Fitting a nanobody to a DUF1653 domain

A surface that mixes nonpolar and charged side chains poses a double problem: a binder must cover the oily parts without stranding a charge or polar group away from water. The site on this target, a DUF1653 domain-containing protein from the Microgenomates group, is of that kind. Its strands and loops display leucine, valine and tyrosine among acidic and basic residues.

Target sequence: MKHKTQEELQKEVSNALGKVKVGELYVHYKHPDKYYVVEFVGVLENFEEVCVGYRALYGKGILWVRTLKDFMAKVEVEGKRVKRFSYVK

Starting nanobody: QVQLVESGGGLVQAGGSLRLSCTASGRSLSDYGFAWFRQAPGKEREFLATVEWSSDEIYYMDSVKGRFTISRDKGKNTVYLQMDSLKPEDTAVYYCTALGGKRPGEAYWGQGTQVTVSS

The two are predicted to dock like this:
Amino acid sequence: MKHKTQEELQKEVSNALGKVKVGELYVHYKHPDKYYVVEFVGVLENFEEVCVGYRALYGKGILWVRTLKDFMAKVEVEGKRVKRFSYVK
Amino acid sequence: QVQLVESGGGLVQAGGSLRLSCTASGRSLSDYGFAWFRQAPGKEREFLATVEWSSDEIYYMDSVKGRFTISRDKGKNTVYLQMDSLKPEDTAVYYCTALGGKRPGEAYWGQGTQVTVSS
């Protein structure tokens, strides 16, 4: 099993913090009426993958986790590629 | 479309209480959820609590649950944050936010009100 050094992991987390804004609002493309706040960037131990924790500002306030790659991904909607999550200024 | 004005901040000793107010003006406030955030110097904005305007559905973050109470008064177009058992760690600028459900990607922020808790 290949393991990253702590320096490699710290660099990946730092890069992610440059891409997602902790403490800021986002909406999901399927339900843009439902808001989330990004609460953390961390590493999923099993795969040493950077993940984003984001909390629903509705309902029971569920804290969701996705890999950075999935959080920032584009998805196809009616022939167009749109961001899965869009930043709300 | 929505304007928010926070008030009620100030200096208070640890263990004390404050009630923050957020007066909203604008059309169709029933289309919005309302939230309180805070930001201490050098830190990221922290979400605290939310209330849906029409349904009165409420959620609290664990860090404030049991100490803070969010509520709203539709007659006064006002959202409140009652803060009890205040700690020096609660020192921050507190912001009210309207989250536009029927206008995707719209959020409105107040100017903020300072809360300072002395030890």

All structures and outcomes here are computed, and none has been checked by experiment. Numbering is sequential along each chain, not by an antibody scheme, and residues belong to the binder unless marked as the target's.

At the start, framework residues F37, F47 and W109 together cover target L25, V37 and L57, while R45 forms a salt bridge with target E24. Y59 in CDR2 hydrogen-bonds to target R55, and CDR3 gathers around target Y35. Each step mutates the template, meaning the best design so far, and is judged against it.

1. Problem: Can S55D be regarded as beneficial for engaging the target? Solution: No, it is predicted to be inconsequential. Neither serine nor aspartate makes lasting contact with the target from this CDR2 position, so the added charge probably stays in water. The starting design remains the template.

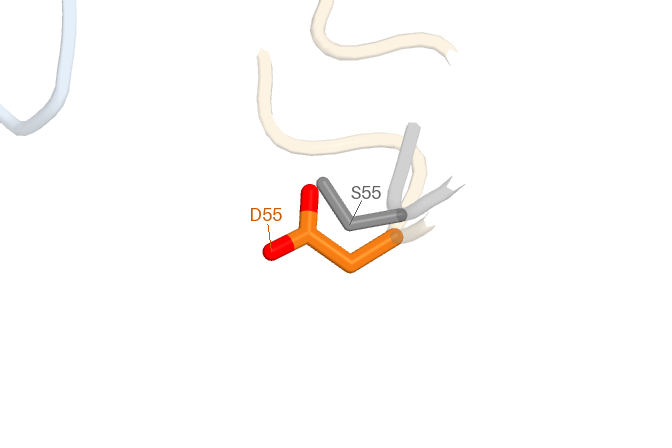
S55D has no target residue near enough to draw; close-ups show the old side chain in gray, the new one in orange and target residues in blue. Dashes in these pictures mark polar contacts in a single prediction; the description keeps to bonds found in a majority of the models.

2. Problem: Is the G101L variant predicted to bind more strongly? Solution: No, it appears comparable. In CDR3, glycine only grazes target D33, whereas leucine rests against it. The binder shifts: F47 gains target L25 and Y59 trades target K60 for target L57, but M61 leaves target R55, and E44 leaves target V22 and nears the like charge of target E24. Gains and losses plausibly cancel, and G101 stays.

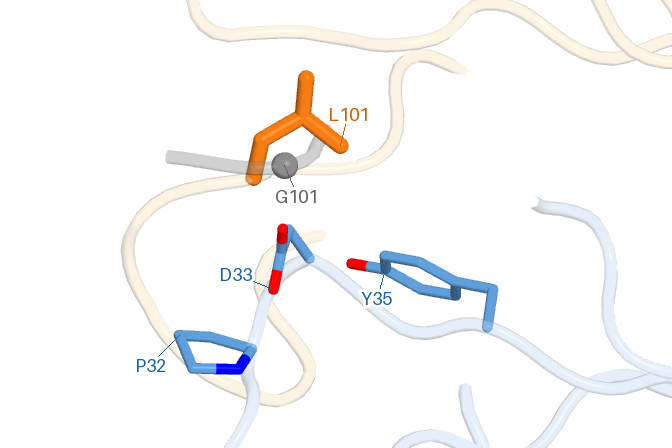
G101L with target P32, D33 and Y35.

3. Problem: What is the predicted effect of A107S on binding? Solution: Negative, and strongly so. This CDR3 alanine lightly touches target L25 and V88, and with serine no reliable bound arrangement emerges. A hydroxyl may be costly here because these nonpolar neighbors cannot replace its hydrogen bonds to water. The template is unchanged.

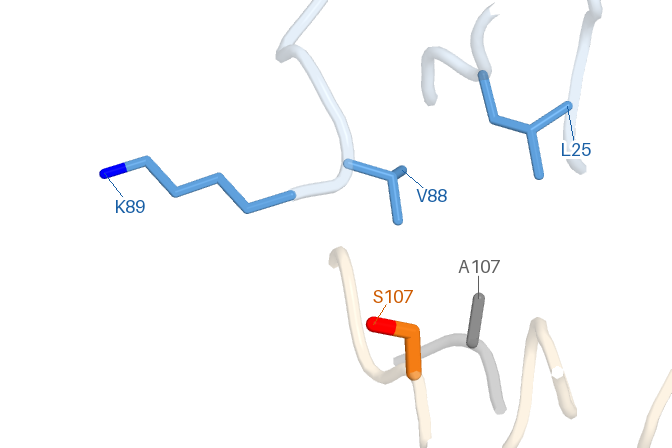
A107S with target L25, V88 and K89.

4. Problem: Can L99G be regarded as beneficial? Solution: No, it is predicted to be highly detrimental. L99 in CDR3 lies against target Y35 and L57, and the glycine variant cannot be placed on the target with confidence. Removing the side chain probably leaves a hydrophobic gap and loosens the loop. Leucine stays.

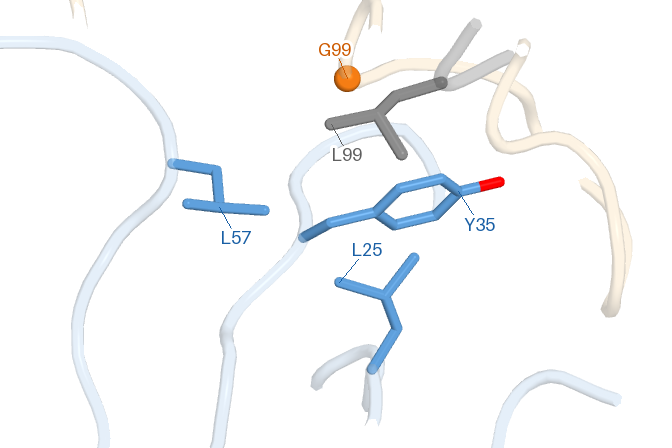
L99G with target L25, Y35 and L57.

5. Problem: Is the variant combining L99G and A107I predicted to bind more strongly? Solution: No, it appears to bind far more weakly. A larger side chain near target L25 and V88 does not make up for removing the leucine from target Y35 and L57, and the complex is again uncertain. L99G alone does similar damage, so isoleucine's own effect is unknown. Neither is kept.

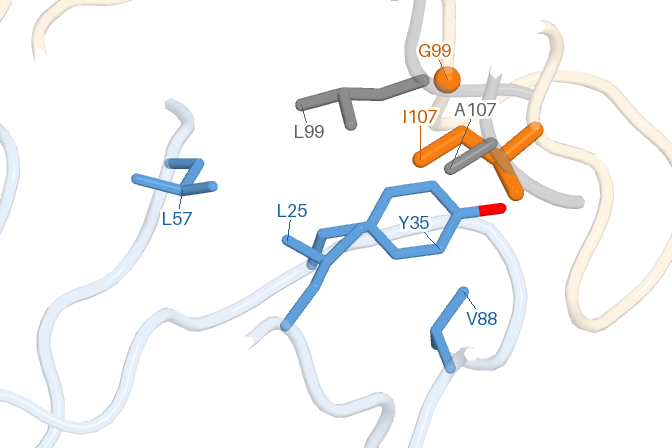
L99G and A107I with target L25, Y35, L57 and V88.

6. Problem: How are T50E and G100R together expected to affect binding? Solution: Negatively, by a wide margin. In the template, T50 in CDR2 brushes target L57, and the backbone of G100 in CDR3 hydrogen-bonds to target Y35. The variant has no dependable binding geometry. A charge beside leucine or a bulky replacement for glycine could be responsible, and both mutations are dropped.

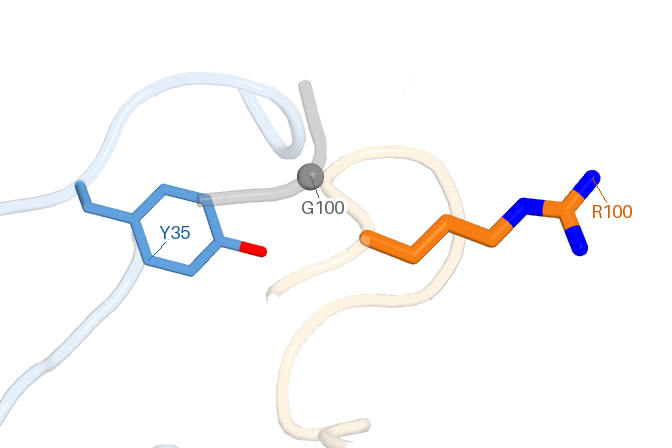
G100R with target Y35.

7. Problem: Can A107V be considered helpful for engaging the target? Solution: No, it is predicted to be detrimental. Valine packs against target L25, Y35 and V88, more fully than alanine does, and Y59 gains packing on target R55. These added contacts do not explain the decline, though the branched side chain may crowd the loop. Alanine stays.

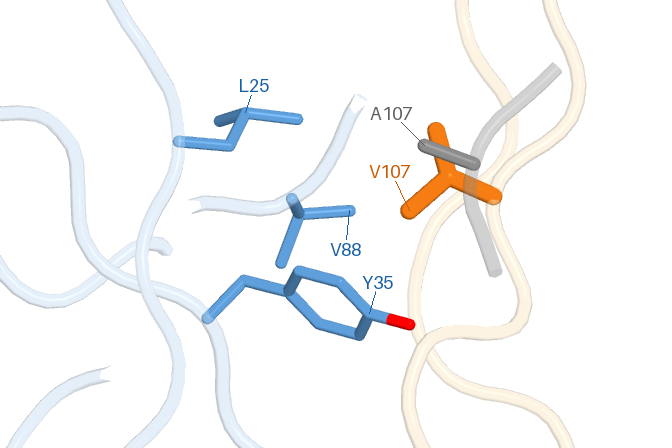
A107V with target L25, Y35 and V88.

8. Problem: Is the variant with E106A and A107N predicted to bind more strongly? Solution: No, it appears much weaker, and no convincing complex forms in the model. E106 in CDR3 bonds to target Y35 through its backbone, which alanine could also offer. Asparagine, like serine, would bring a polar group toward target L25 and V88. That makes A107N the likelier cause, although this step cannot separate the two. Neither is adopted.

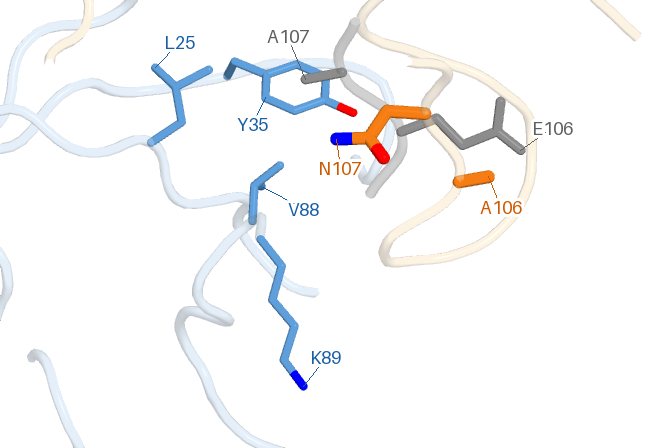
E106A and A107N with target L25, Y35, V88 and K89.

9. Problem: What is the computed effect of E52L on binding? Solution: Negative. This CDR2 glutamate just reaches target Y58, while leucine settles against target L57 and Y58. However, the binder moves, and L99 loses its contact with target L57. The new packing seems to come at the expense of a more valuable contact, and E52 stays.

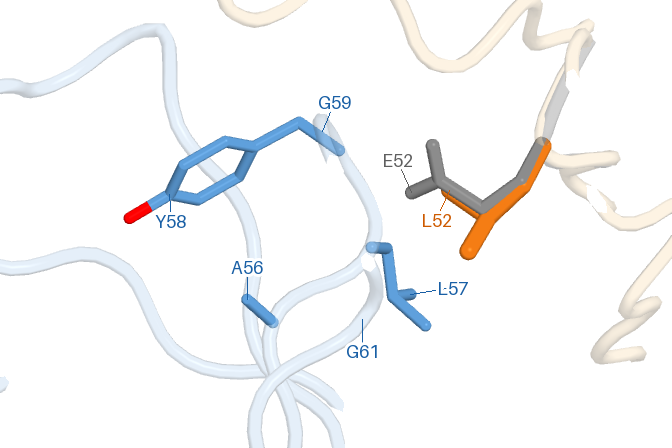
E52L, with the old binder laid onto the new pose, beside target L57, Y58 and G59.

10. Problem: Can L99I be regarded as beneficial? Solution: No, it is predicted to make little difference. Isoleucine matches leucine in size and still spans target Y35 and L57, although the G100 backbone bond to target Y35 is lost. Preserving the nonpolar bridge appears to be enough to break even. The template keeps leucine.

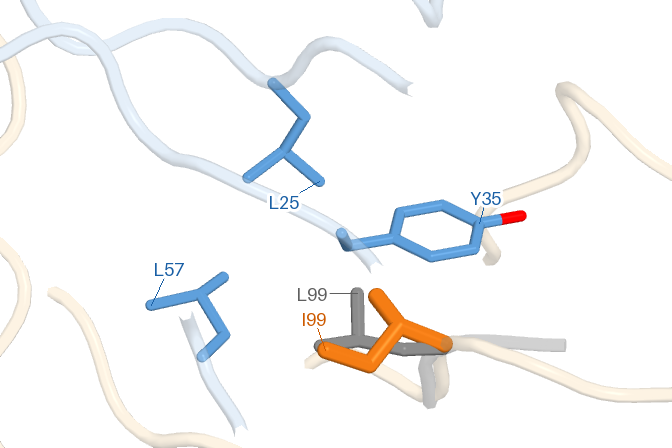
L99I with target L25, Y35 and L57.

11. Problem: Is the A107M variant predicted to bind more tightly? Solution: No, it appears to bind far more weakly. Alanine's light contact with target L25 and V88 gives way to a complex too uncertain to interpret. Methionine is nonpolar, so, taken with valine, it suggests a limit on size as well as polarity. It is discarded.

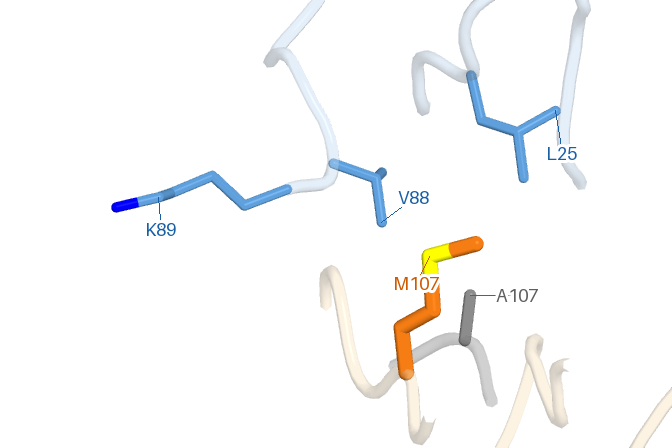
A107M with target L25, V88 and K89.

12. Problem: What is the predicted effect of K102G on binding? Solution: Positive. Neither residue holds a steady contact with the target, so the contacts offer no explanation. Glycine may let CDR3 bend more comfortably, or removing the positive charge may help. K102G enters the template.

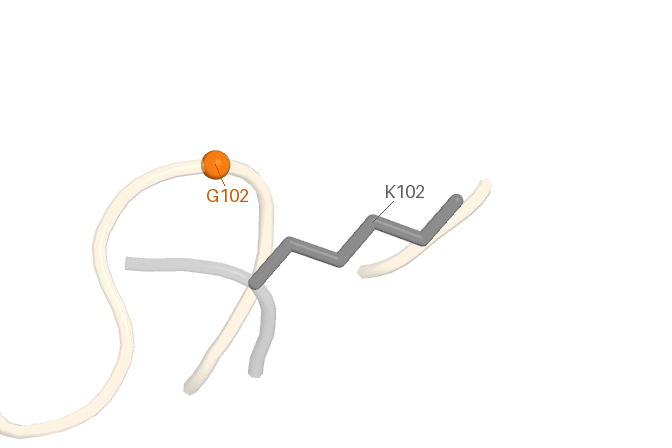
K102G, with no target residue close enough to draw.

13. Problem: Can G100Y be regarded as beneficial for engaging the target? Solution: No, it is predicted to be detrimental. The backbone bond to target Y35 survives, and R103 gains packing on target P32 and hydrogen bonds to the backbone of target Y29 and K30. Yet F47 loses target V37 and R55, and E57 loses target G59. The bulky ring may favor CDR3 contacts at a cost to the rest of the interface. G100 stays.

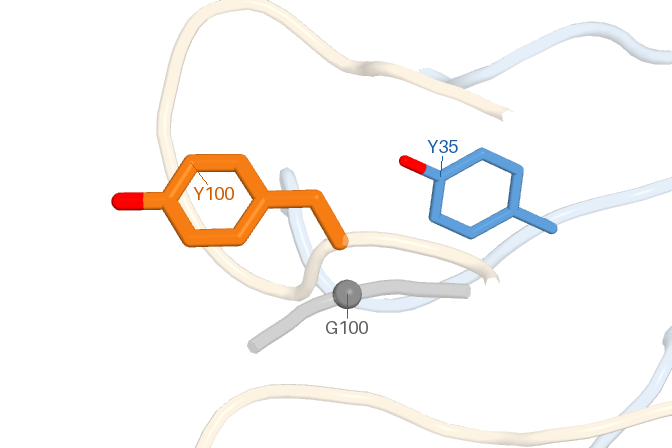
G100Y with target Y35.

14. Problem: Is the variant with G33P and G105P predicted to bind more strongly? Solution: Yes, it appears to. Position 33 in CDR1 has no lasting target contact before or after. In CDR3, G105's backbone hydrogen bonds to target P32 and Y35 give way to proline packing on target V27 and V88. P104 leaves target P32, while T50 now rests on target L57 and hydrogen-bonds to its backbone. Added nonpolar contact and stiffer loops may both help, but neither mutation can be credited alone. Both join the template.

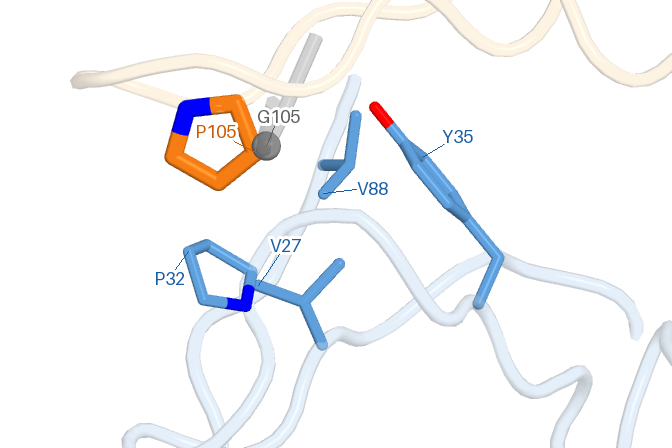
G105P with target V27, P32, Y35 and V88.

15. Problem: What is the expected effect of S55D on binding in this template? Solution: Neutral. As in step 1, neither side chain engages the target steadily, which probably explains why the charge matters so little. Serine stays.

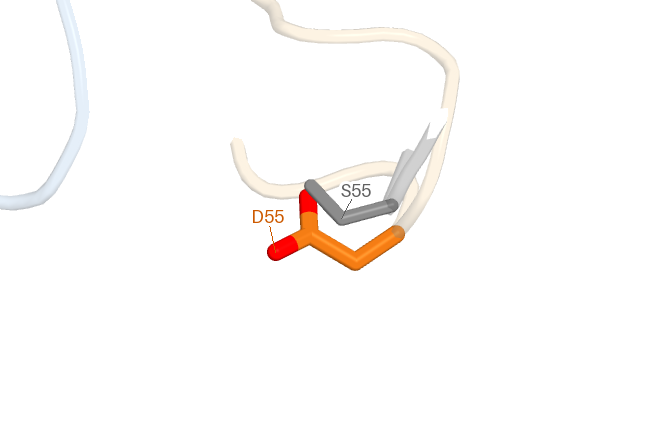
S55D, with no target residue within drawing range.

16. Problem: Can G100W with G102V be considered beneficial? Solution: No, the pair is predicted to be detrimental. W100 keeps the backbone bond to target Y35, position 102 still only skims target P32, and R103 gains packing on that proline. The contacts do not account for the loss. The loop may need glycine's backbone freedom at one or both positions, and both glycines stay.

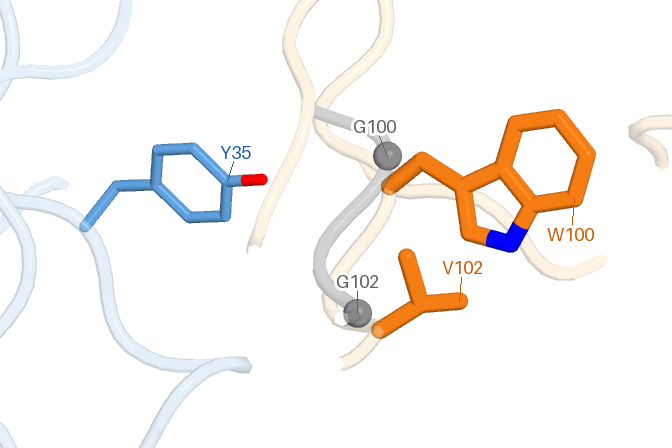
G100W and G102V with target Y35.

17. Problem: Is the L99V variant predicted to bind more strongly? Solution: No, it appears to bind far more weakly. Valine holds target Y35 but no longer reaches target L57. P105 also trades target V88 for target Y35, and Y59 gains packing on target R55. Since isoleucine is tolerated and glycine is not, side-chain reach seems to be what matters. L99 is retained.

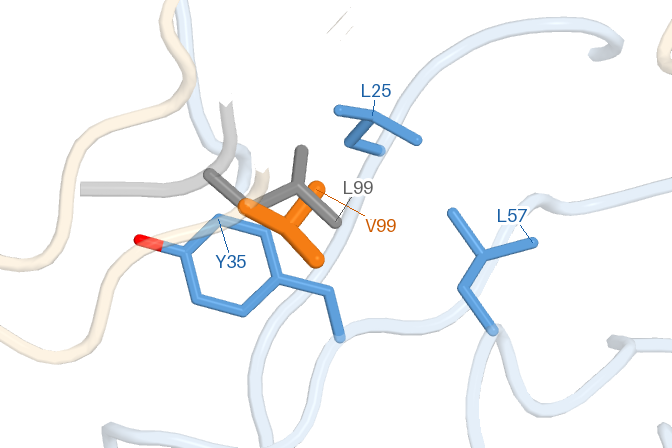
L99V with target L25, Y35 and L57.

18. Problem: What is the predicted effect of E106Q on binding? Solution: Positive. The backbone hydrogen bond to target Y35 persists, so the contacts leave the gain unexplained. Glutamine has nearly the shape of glutamate without the charge, which may make it less costly to hold near the interface. E106Q is carried forward.

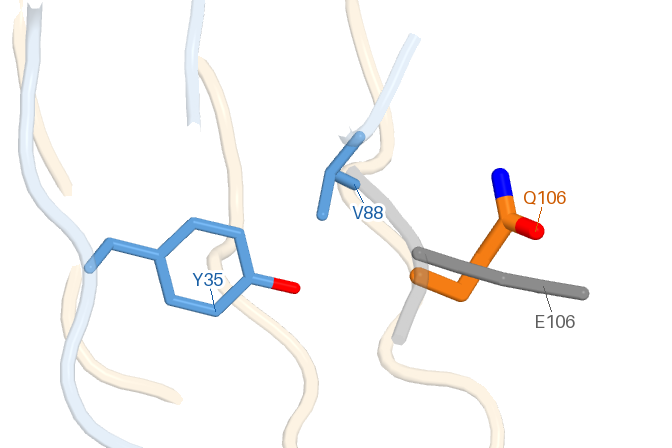
E106Q with target Y35 and V88.

The best design carries G33P, K102G, G105P and E106Q. Its modelled interface is confident, and it is predicted to be far better than the start.

Final sequence: QVQLVESGGGLVQAGGSLRLSCTASGRSLSDYPFAWFRQAPGKEREFLATVEWSSDEIYYMDSVKGRFTISRDKGKNTVYLQMDSLKPEDTAVYYCTALGGGRPPQAYWGQGTQVTVSS

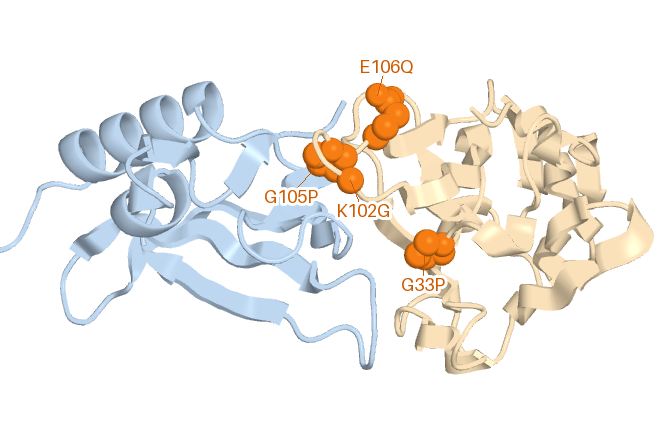
The whole final complex, with the target in pale blue, the binder in pale orange and side chains that differ from the start as orange spheres.

The predictions favor a binder that covers the target's nonpolar center, with aromatic F37, F47 and W109 over target L25, V37 and L57, and T50 also meeting target L57. Around that center, R45 pairs with target E24, E57 with target K60, and Y59 with target R55. These roles rest on the modelled structure, since none of these residues is mutated on its own.

In CDR3, the predictions favor leucine or isoleucine at 99, long enough to bridge target Y35 and L57, and small, nonpolar alanine at 107. They prefer glycine at 100 and 102 and neutral glutamine at 106, with the backbones of 100 and 106 bonding to target Y35. Proline at 105 fits against target V27, P32 and V88, though its benefit is seen only together with P33. They argue against shortening 99, making 107 larger or polar, adding bulk at 100, and gaining hydrophobic contact at 52 if it draws L99 away from target L57.